Client: The target is a nucleotidyltransferase from Chloroflexota. How can a nanobody cover oily patches on its surface without stranding the polar groups beside them?

Consultant: It needs close-fitting side chains, and partners for any polar groups it buries. Every structure and outcome here is a prediction, with no measured affinity behind it.

Client: The target sequence is: MNNPTKQALTLDDLRGLRGQILAIVARNKAEDVRVFGSVARGEATPESDVDFLVTFQPGASLYDLSGLVLDLKELLGCDVNVVSDHPGLRERFRRRIMRDAVPL

The starting nanobody, our first parent, is: QVQLVESGGGSVQPGGSLRLSCVVSGYGFTILGVGWFRQVPGKGLEWVSGIELGSDSTYYADSVKGRFTISQDNAKNTVYLQMNSLKPEDTAMYYCAALALDDDTGADRLYWGKGTQVTVSS

Predicted structure:
Amino acid sequence: MNNPTKQALTLDDLRGLRGQILAIVARNKAEDVRVFGSVARGEATPESDVDFLVTFQPGASLYDLSGLVLDLKELLGCDVNVVSDHPGLRERFRRRIMRDAVPL
Amino acid sequence: QVQLVESGGGSVQPGGSLRLSCVVSGYGFTILGVGWFRQVPGKGLEWVSGIELGSDSTYYADSVKGRFTISQDNAKNTVYLQMNSLKPEDTAMYYCAALALDDDTGADRLYWGKGTQVTVSS
């Protein structure tokens, strides 16, 4: 049964909101935003999270990540997953993200 | 996976105090930090306070500085928010959130509790 109040977000939908997404990313001390996962592969469903990869600026804290997630969720009306591209990210996992990842 | 359970909410008169607790449980993750957020119905979530568990560094929104204190008890896997000098405008649903590092992937994730109500009124 389809959910009549929710549609799957596409990469084109996100790119239509690029200016707003970039503003949110910047005010939460992040940059280099990429989309990965099901949206990037064109396989998203209405229940899918939107997956972002970002790089945080020096001096950012966990509260900048929290603010970024909340602001993106409010803008997009769906669950959002944000992965920080940082040295602790395991190499194999990072390579899998980067296979799908596309610039916004 | 990570679970967070808030408690300690309730009703209090202006000028009163409450202590909120957030018990964090889970395995396969390292908890990097815990924060408190609040929401008044019909409004967005407002960040209140946060603590980085490794460094014990604490952070506060301007609206609560000097009145609220965040702390941790590692033995109990619990983060506390001591709320003093409460005002009617502090009335909200309070949520804790944890930033967790997946031990297998190194990816960070944000997990949320279900919230605890705080009501400040005469």
């Amino acid at each position: 049964m389809n959910n009549p109040t929710k549609q799957a977000l596409t990469l084109d939908d996100l790119r239509g909101l690029r200016g707003q997404i970039l503003a949110i990313v910047a005010r939460n001390k992040a940059e280099d935003v990429r989309v990965f996962g099901s949206v990037a592969r064109g396989e998203a469903t209405p229940e899918s999270d939107v997956d972002f990869l970002v790089t945080f600026q020096p001096g950012a804290s966990l509260y900048d990540l929290s603010g970024l997630v909340l602001d993106l969720k409010e803008l997009l009306g769906c669950d959002v997953n944000v992965v920080s591209d940082h040295p602790g990210l395991r190499e194999r996992f990072r390579r899998r993200i980067m296979r799908d990842a596309v610039p916004l | 996976q990570v679970q967070l359970v808030e408690s300690g909410g309730g009703s209090v008169q202006p000028g009163g105090s409450l202590r909120l607790s957030c018990v964090v449980s889970g395995y396969g993750f390292t908890i990097l930090g815990v924060g408190w957020f609040r929401q008044v119905p019909g409004k967005g979530l407002e960040w209140v306070s946060g603590i980085e568990l490794g460094s014990d560094s604490t952070y506060y929104a301007d609206s609560v500085k000097g009145r609220f204190t965040i702390s941790q008890d590692n033995a109990k896997n619990t983060v506390y928010l001591q709320m003093n000098s409460l005002k009617p405008e502090d009335t909200a649903m309070y949520y804790c959130a944890a930033l967790a590092l997946d031990d297998d992937t190194g990816a960070d994730r944000l997990y949320w509790g279900k919230g605890t109500q705080v009501t400040v009124s005469s």

Numbering is sequential along each chain. Substitutions are always in the binder, and each trial is compared with the parent, the best design so far. Tell me plainly whether Leu32 to Asn in CDR1, with Leu101 to His in CDR3, helps or harms.

Consultant: The parent has no reliable docking position, so the old residues have no known partners. The pair is predicted to do neither, really. Neither new side chain keeps hold of the target.

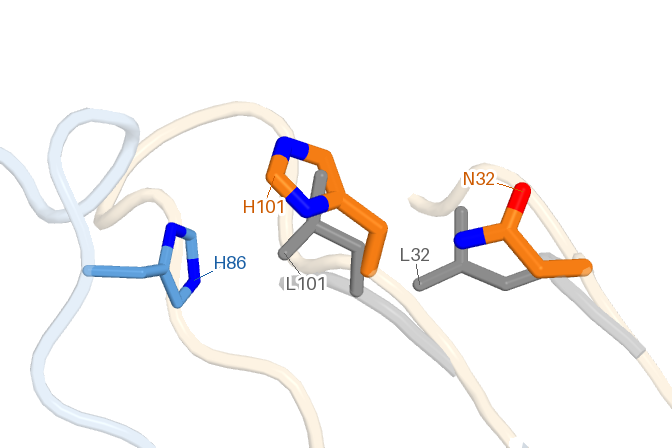
Leu32 to Asn and Leu101 to His near target His86, with old side chains gray, new ones orange and target residues blue. Throughout, dashed lines are the polar contacts of just the one model drawn; the text counts only contacts that most of the models share.

Client: Before I order Gly50 to Ala in CDR2 with Leu99 to Ile in CDR3, do they hurt binding?

Consultant: No, they look essentially neutral in the model. Ile99 meets target Leu62 and Leu65, a natural hydrophobic match, while Ala50 finds no lasting partner. The parent stays.

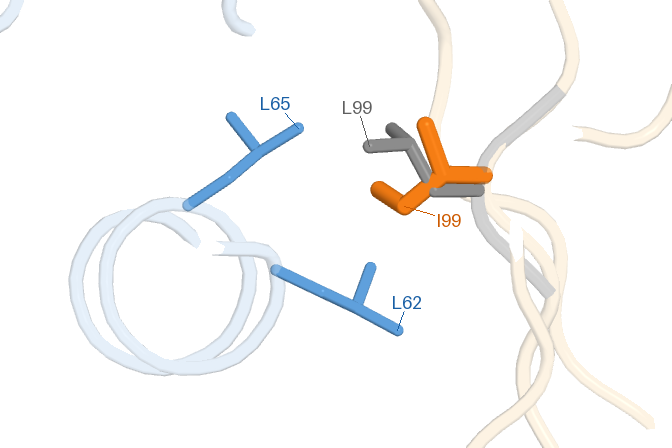
Leu99 to Ile, with target Leu62 and Leu65.

Client: Is binding preserved, improved or reduced by Ser57 to Asn in CDR2 with Asp103 to Arg in CDR3?

Consultant: Predicted binding is about unchanged. Despite the charge reversal, the nanobody's placement remains uncertain.

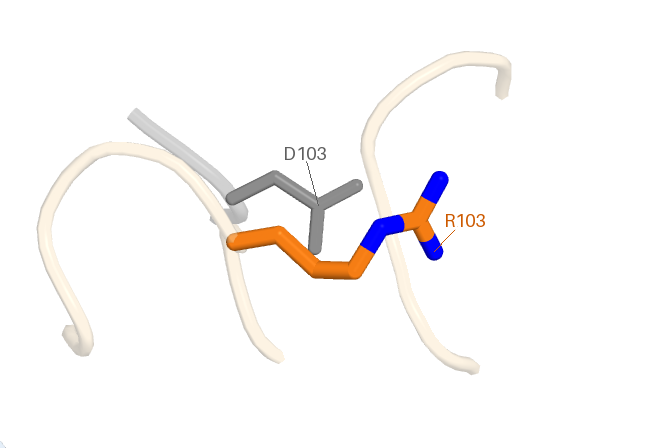
Asp103 to Arg, with no target residue close enough to draw.

Client: Choose a label for Thr105 to Gln with Leu110 to Thr, both in CDR3: beneficial, detrimental or neutral.

Consultant: Detrimental, as computed. Losing leucine's oily surface could matter, but without a dependable structure that is a guess.

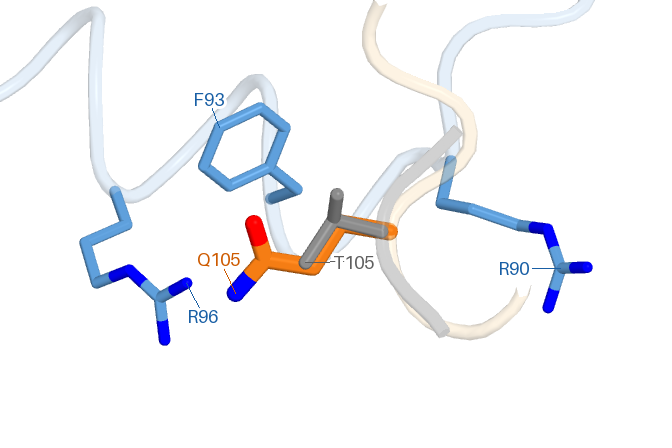
Thr105 to Gln, with target Arg90, Phe93 and Arg96.

Client: Does Gly35 to Arg in CDR1, with Ala107 to Leu in CDR3, help or harm?

Consultant: It harms predicted binding. Both add bulk, but the complex is too uncertain to blame either.

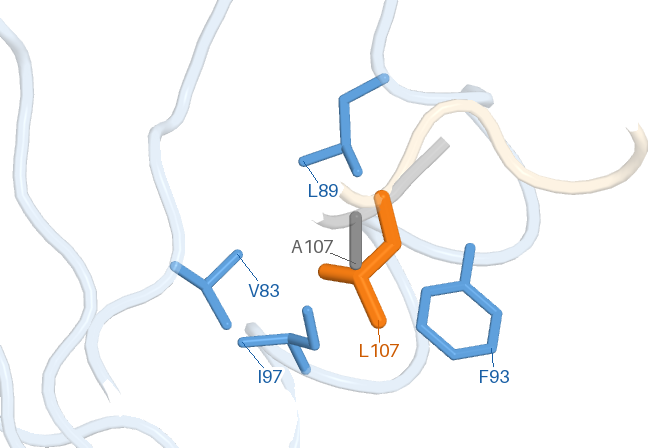
Ala107 to Leu, with target Val83, Leu89, Phe93 and Ile97.

Client: Would Tyr59 to Val in CDR2, with Asp108 to Trp in CDR3, hurt?

Consultant: No, the prediction is essentially level. One ring goes and another arrives, and the nanobody still does not settle.

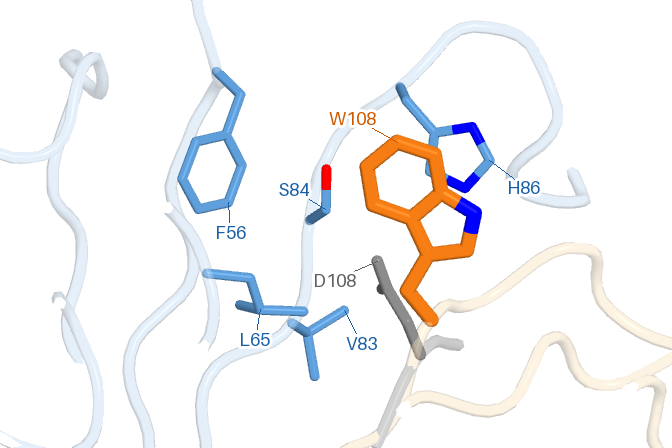
Asp108 to Trp, with target Phe56, Leu65, Val83 and His86.

Client: Is binding preserved, improved or reduced after Asp103 to Glu and Gly106 to Tyr in CDR3?

Consultant: Expected binding stays about the same, with no trustworthy contacts to interpret.

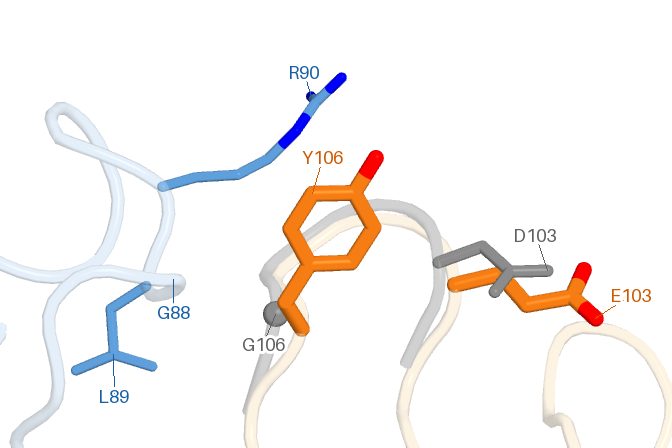
Asp103 to Glu and Gly106 to Tyr, with target Gly88, Leu89 and Arg90.

Client: Which label fits Ser57 to Glu alone?

Consultant: Neutral, by prediction. The added negative charge leaves the docking unresolved.

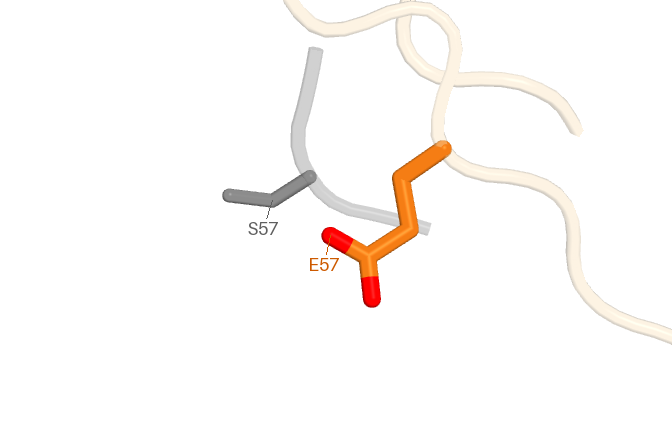
Ser57 to Glu, with no target residue within drawing range.

Client: Does Gly50 to Asp with Thr105 to Ile help or harm?

Consultant: It harms modelled binding. There is still no credible placement to explain why.

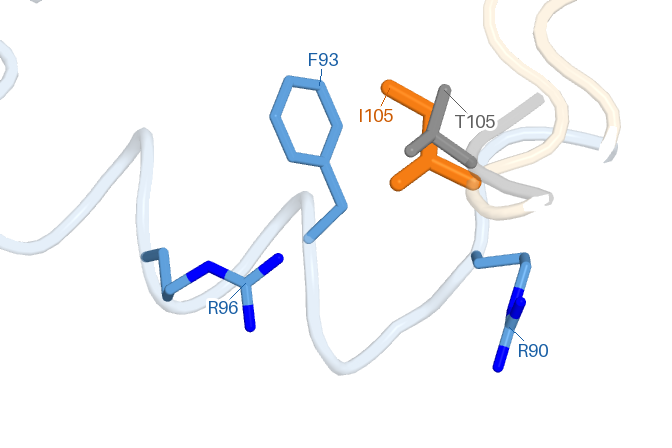
Thr105 to Ile, with target Arg90, Phe93 and Arg96.

Client: Before Asp108 to Glu goes on the order sheet, does it hurt?

Consultant: No, it is computed to be essentially neutral. The longer acid reaches target His86, but brings no clear gain. The starting design remains the parent.

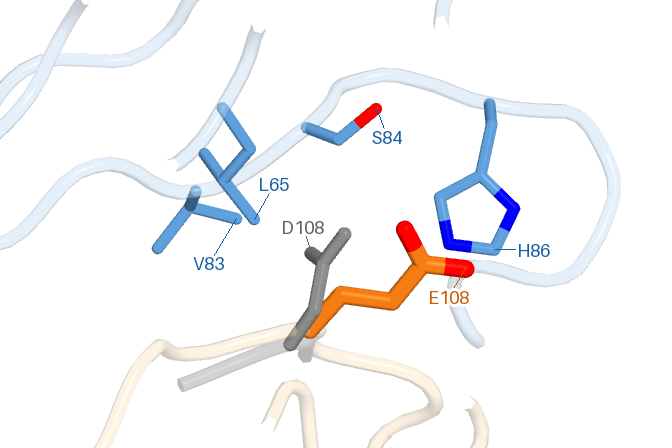
Asp108 to Glu, with target Leu65, Val83, Ser84 and His86.

Client: What happens to binding with Ser57 to Asn plus Ala97 to Trp in CDR3?

Consultant: Neither old residue has a known partner. Predicted binding is greatly improved, and this becomes the parent. Trp97 lies against target Ser66, while Asn57 makes no consistent contact. A broad ring may fill the space over that small helical residue. Asn57 brought no gain in its earlier pairing, which points toward the tryptophan without isolating it.

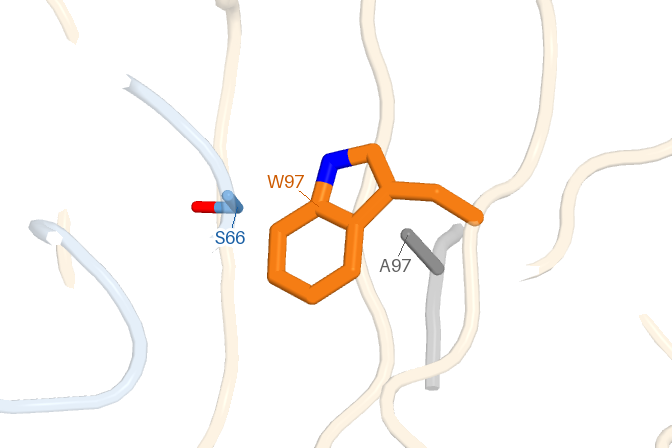
Ala97 to Trp, with target Ser66.

Client: Label Gly33 to Leu in CDR1 with Tyr59 to Phe. What do the old residues touch?

Consultant: Gly33 grazes target Leu62, and Tyr59 rests on target Tyr63. The prediction is strongly detrimental, and the defined docking disappears. Leucine may crowd a spot where glycine fitted, though the lost tyrosine hydroxyl could also matter.

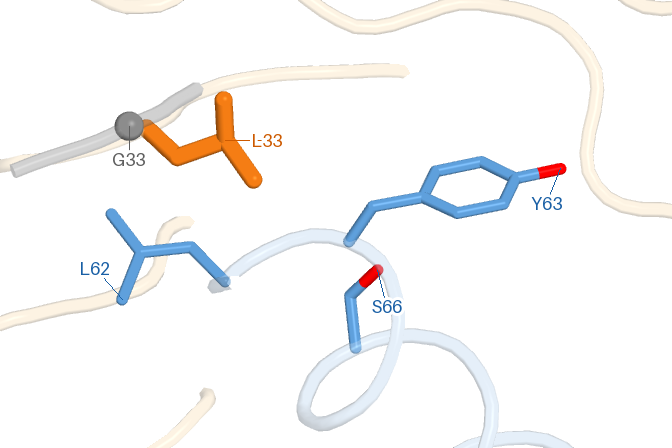
Gly33 to Leu, with target Leu62, Tyr63 and Ser66.

Client: Does Leu99 to Ile with Arg109 to Phe, both in CDR3, help or harm?

Consultant: Leu99 touches target Leu62 and Leu65, and Arg109 touches target Val83. The pair helps predicted binding and is carried forward. Ile99 keeps the same leucines, while Phe109 meets target Asn81 as well as Val83. In the binder's framework, Phe37 gains target Ser66 and Trp112 gains target Leu70. The nanobody probably seats more snugly along the helix, though neither substitution can take sole credit.

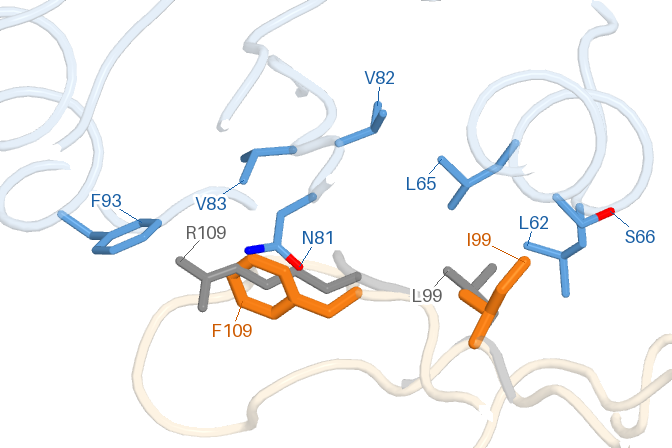
Leu99 to Ile and Arg109 to Phe, with target Leu62, Leu65, Asn81 and Val83.

Client: Before I order Glu52 to Asn in CDR2, does it hurt?

Consultant: Glu52 sits against target Leu62. Yes, predicted binding suffers. Asn52 still touches that leucine, but the framework contacts just gained are lost. The shorter, uncharged side chain may shift how the whole nanobody sits.

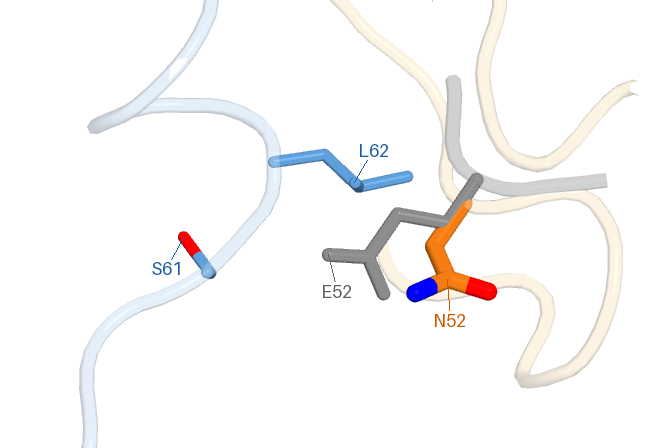
Glu52 to Asn, with target Ser61 and Leu62.

Client: Is binding preserved, improved or reduced by Tyr59 to Val alone?

Consultant: Tyr59 leans on target Tyr63. Modelled binding is improved, giving a new parent. Val59 keeps that contact, and the binder's Glu52 and Asn57 now hydrogen-bond with Tyr63, although Phe109 lets go of target Val83. The smaller side chain plausibly lets CDR2 close in. Valine's earlier pairing showed no gain, perhaps because that parent had no settled interface to refine.

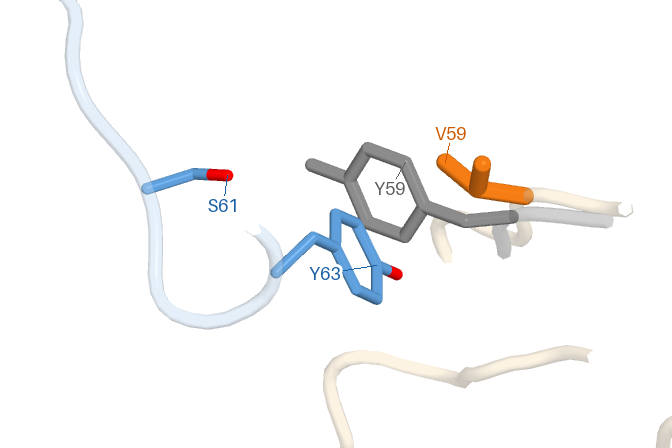
Tyr59 to Val, with target Ser61 and Tyr63.

Client: Choose a label for Val59 to Phe with Thr105 to Tyr.

Consultant: Val59 contacts target Tyr63. Thr105 lies on target Phe93 and shares a main-chain hydrogen bond with target Arg90. The computed label is detrimental. Both new residues keep those contacts, but the hydrogen bonds from Glu52 and Asn57 to Tyr63 vanish. That fits a ring at 59 holding CDR2 away, though Tyr105 may contribute.

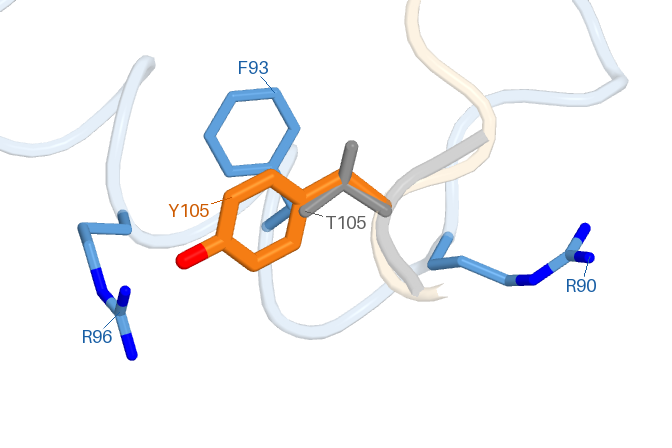
Thr105 to Tyr, with target Arg90, Phe93 and Arg96.

Client: Does Gly50 to Asp with Ile51 to Leu, both in CDR2, help or harm?

Consultant: Both old residues just brush target Tyr63. The pair harms predicted binding severely. Asp50 still skims Tyr63, while Leu51 loses touch. Framework Trp47 gives up its packing and hydrogen bond with target Ser66, and framework Leu45 loses its hydrogen bond with target Glu74. Burying an unpaired charge may be costly. That would fit the earlier setback with Asp50 and the neutral result with Ala50, but neither was tried alone.

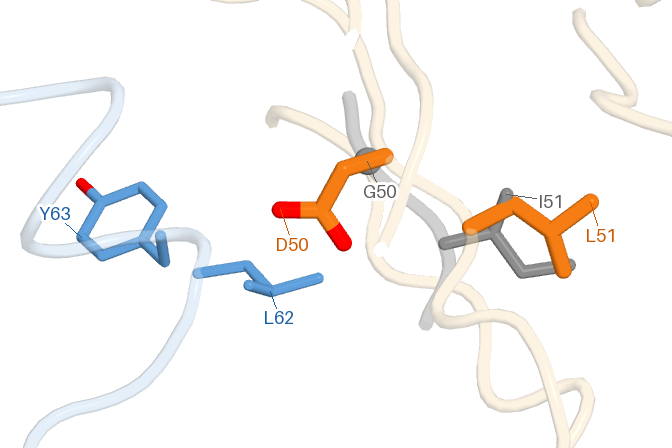
Gly50 to Asp and Ile51 to Leu, with target Leu62 and Tyr63.

Client: Which design comes out best overall?

Consultant: The one carrying Ser57 to Asn, Tyr59 to Val, Ala97 to Trp, Leu99 to Ile and Arg109 to Phe. It is predicted to bind far better than the start, with a confidently modelled interface.

Its sequence is: QVQLVESGGGSVQPGGSLRLSCVVSGYGFTILGVGWFRQVPGKGLEWVSGIELGSDNTVYADSVKGRFTISQDNAKNTVYLQMNSLKPEDTAMYYCWAIALDDDTGADFLYWGKGTQVTVSS

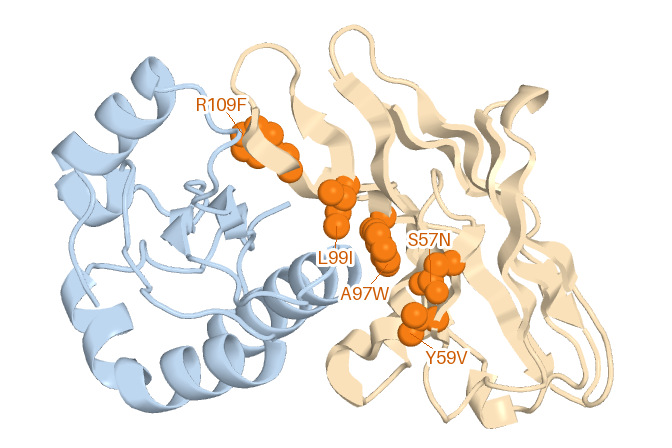
The final complex, with the target pale blue, the binder pale orange and side chains that differ from the start as orange spheres.

Client: So what does this target want from a binder?

Consultant: The predictions favor hydrophobic cover along the helix from target Leu62 to Glu74. The binder's large Trp97 and branched Ile99 cover Leu62 and Ser66, and Leu110 meets Ser66 and Val69. Framework Phe37, Leu45, Trp47 and Trp112 gather around Leu70, with Trp47 also hydrogen-bonding to Ser66.

Around target Tyr63, they favor a compact valine at binder position 59, with polar Glu52 and Asn57 making hydrogen bonds. In CDR3, Asp103, Thr105 and Gly106 form backbone-mediated hydrogen bonds with target Arg90 and His86, while the modest side chains of Thr105 and Ala107 rest on target Phe93. Phe109 arrived in a favorable pair but is not among the final interface's main contacts.

They argue against an aromatic ring at binder position 59 and asparagine at 52. On weaker evidence from paired substitutions, they also discourage bulk at 33, an acid at 50 and replacing Thr105.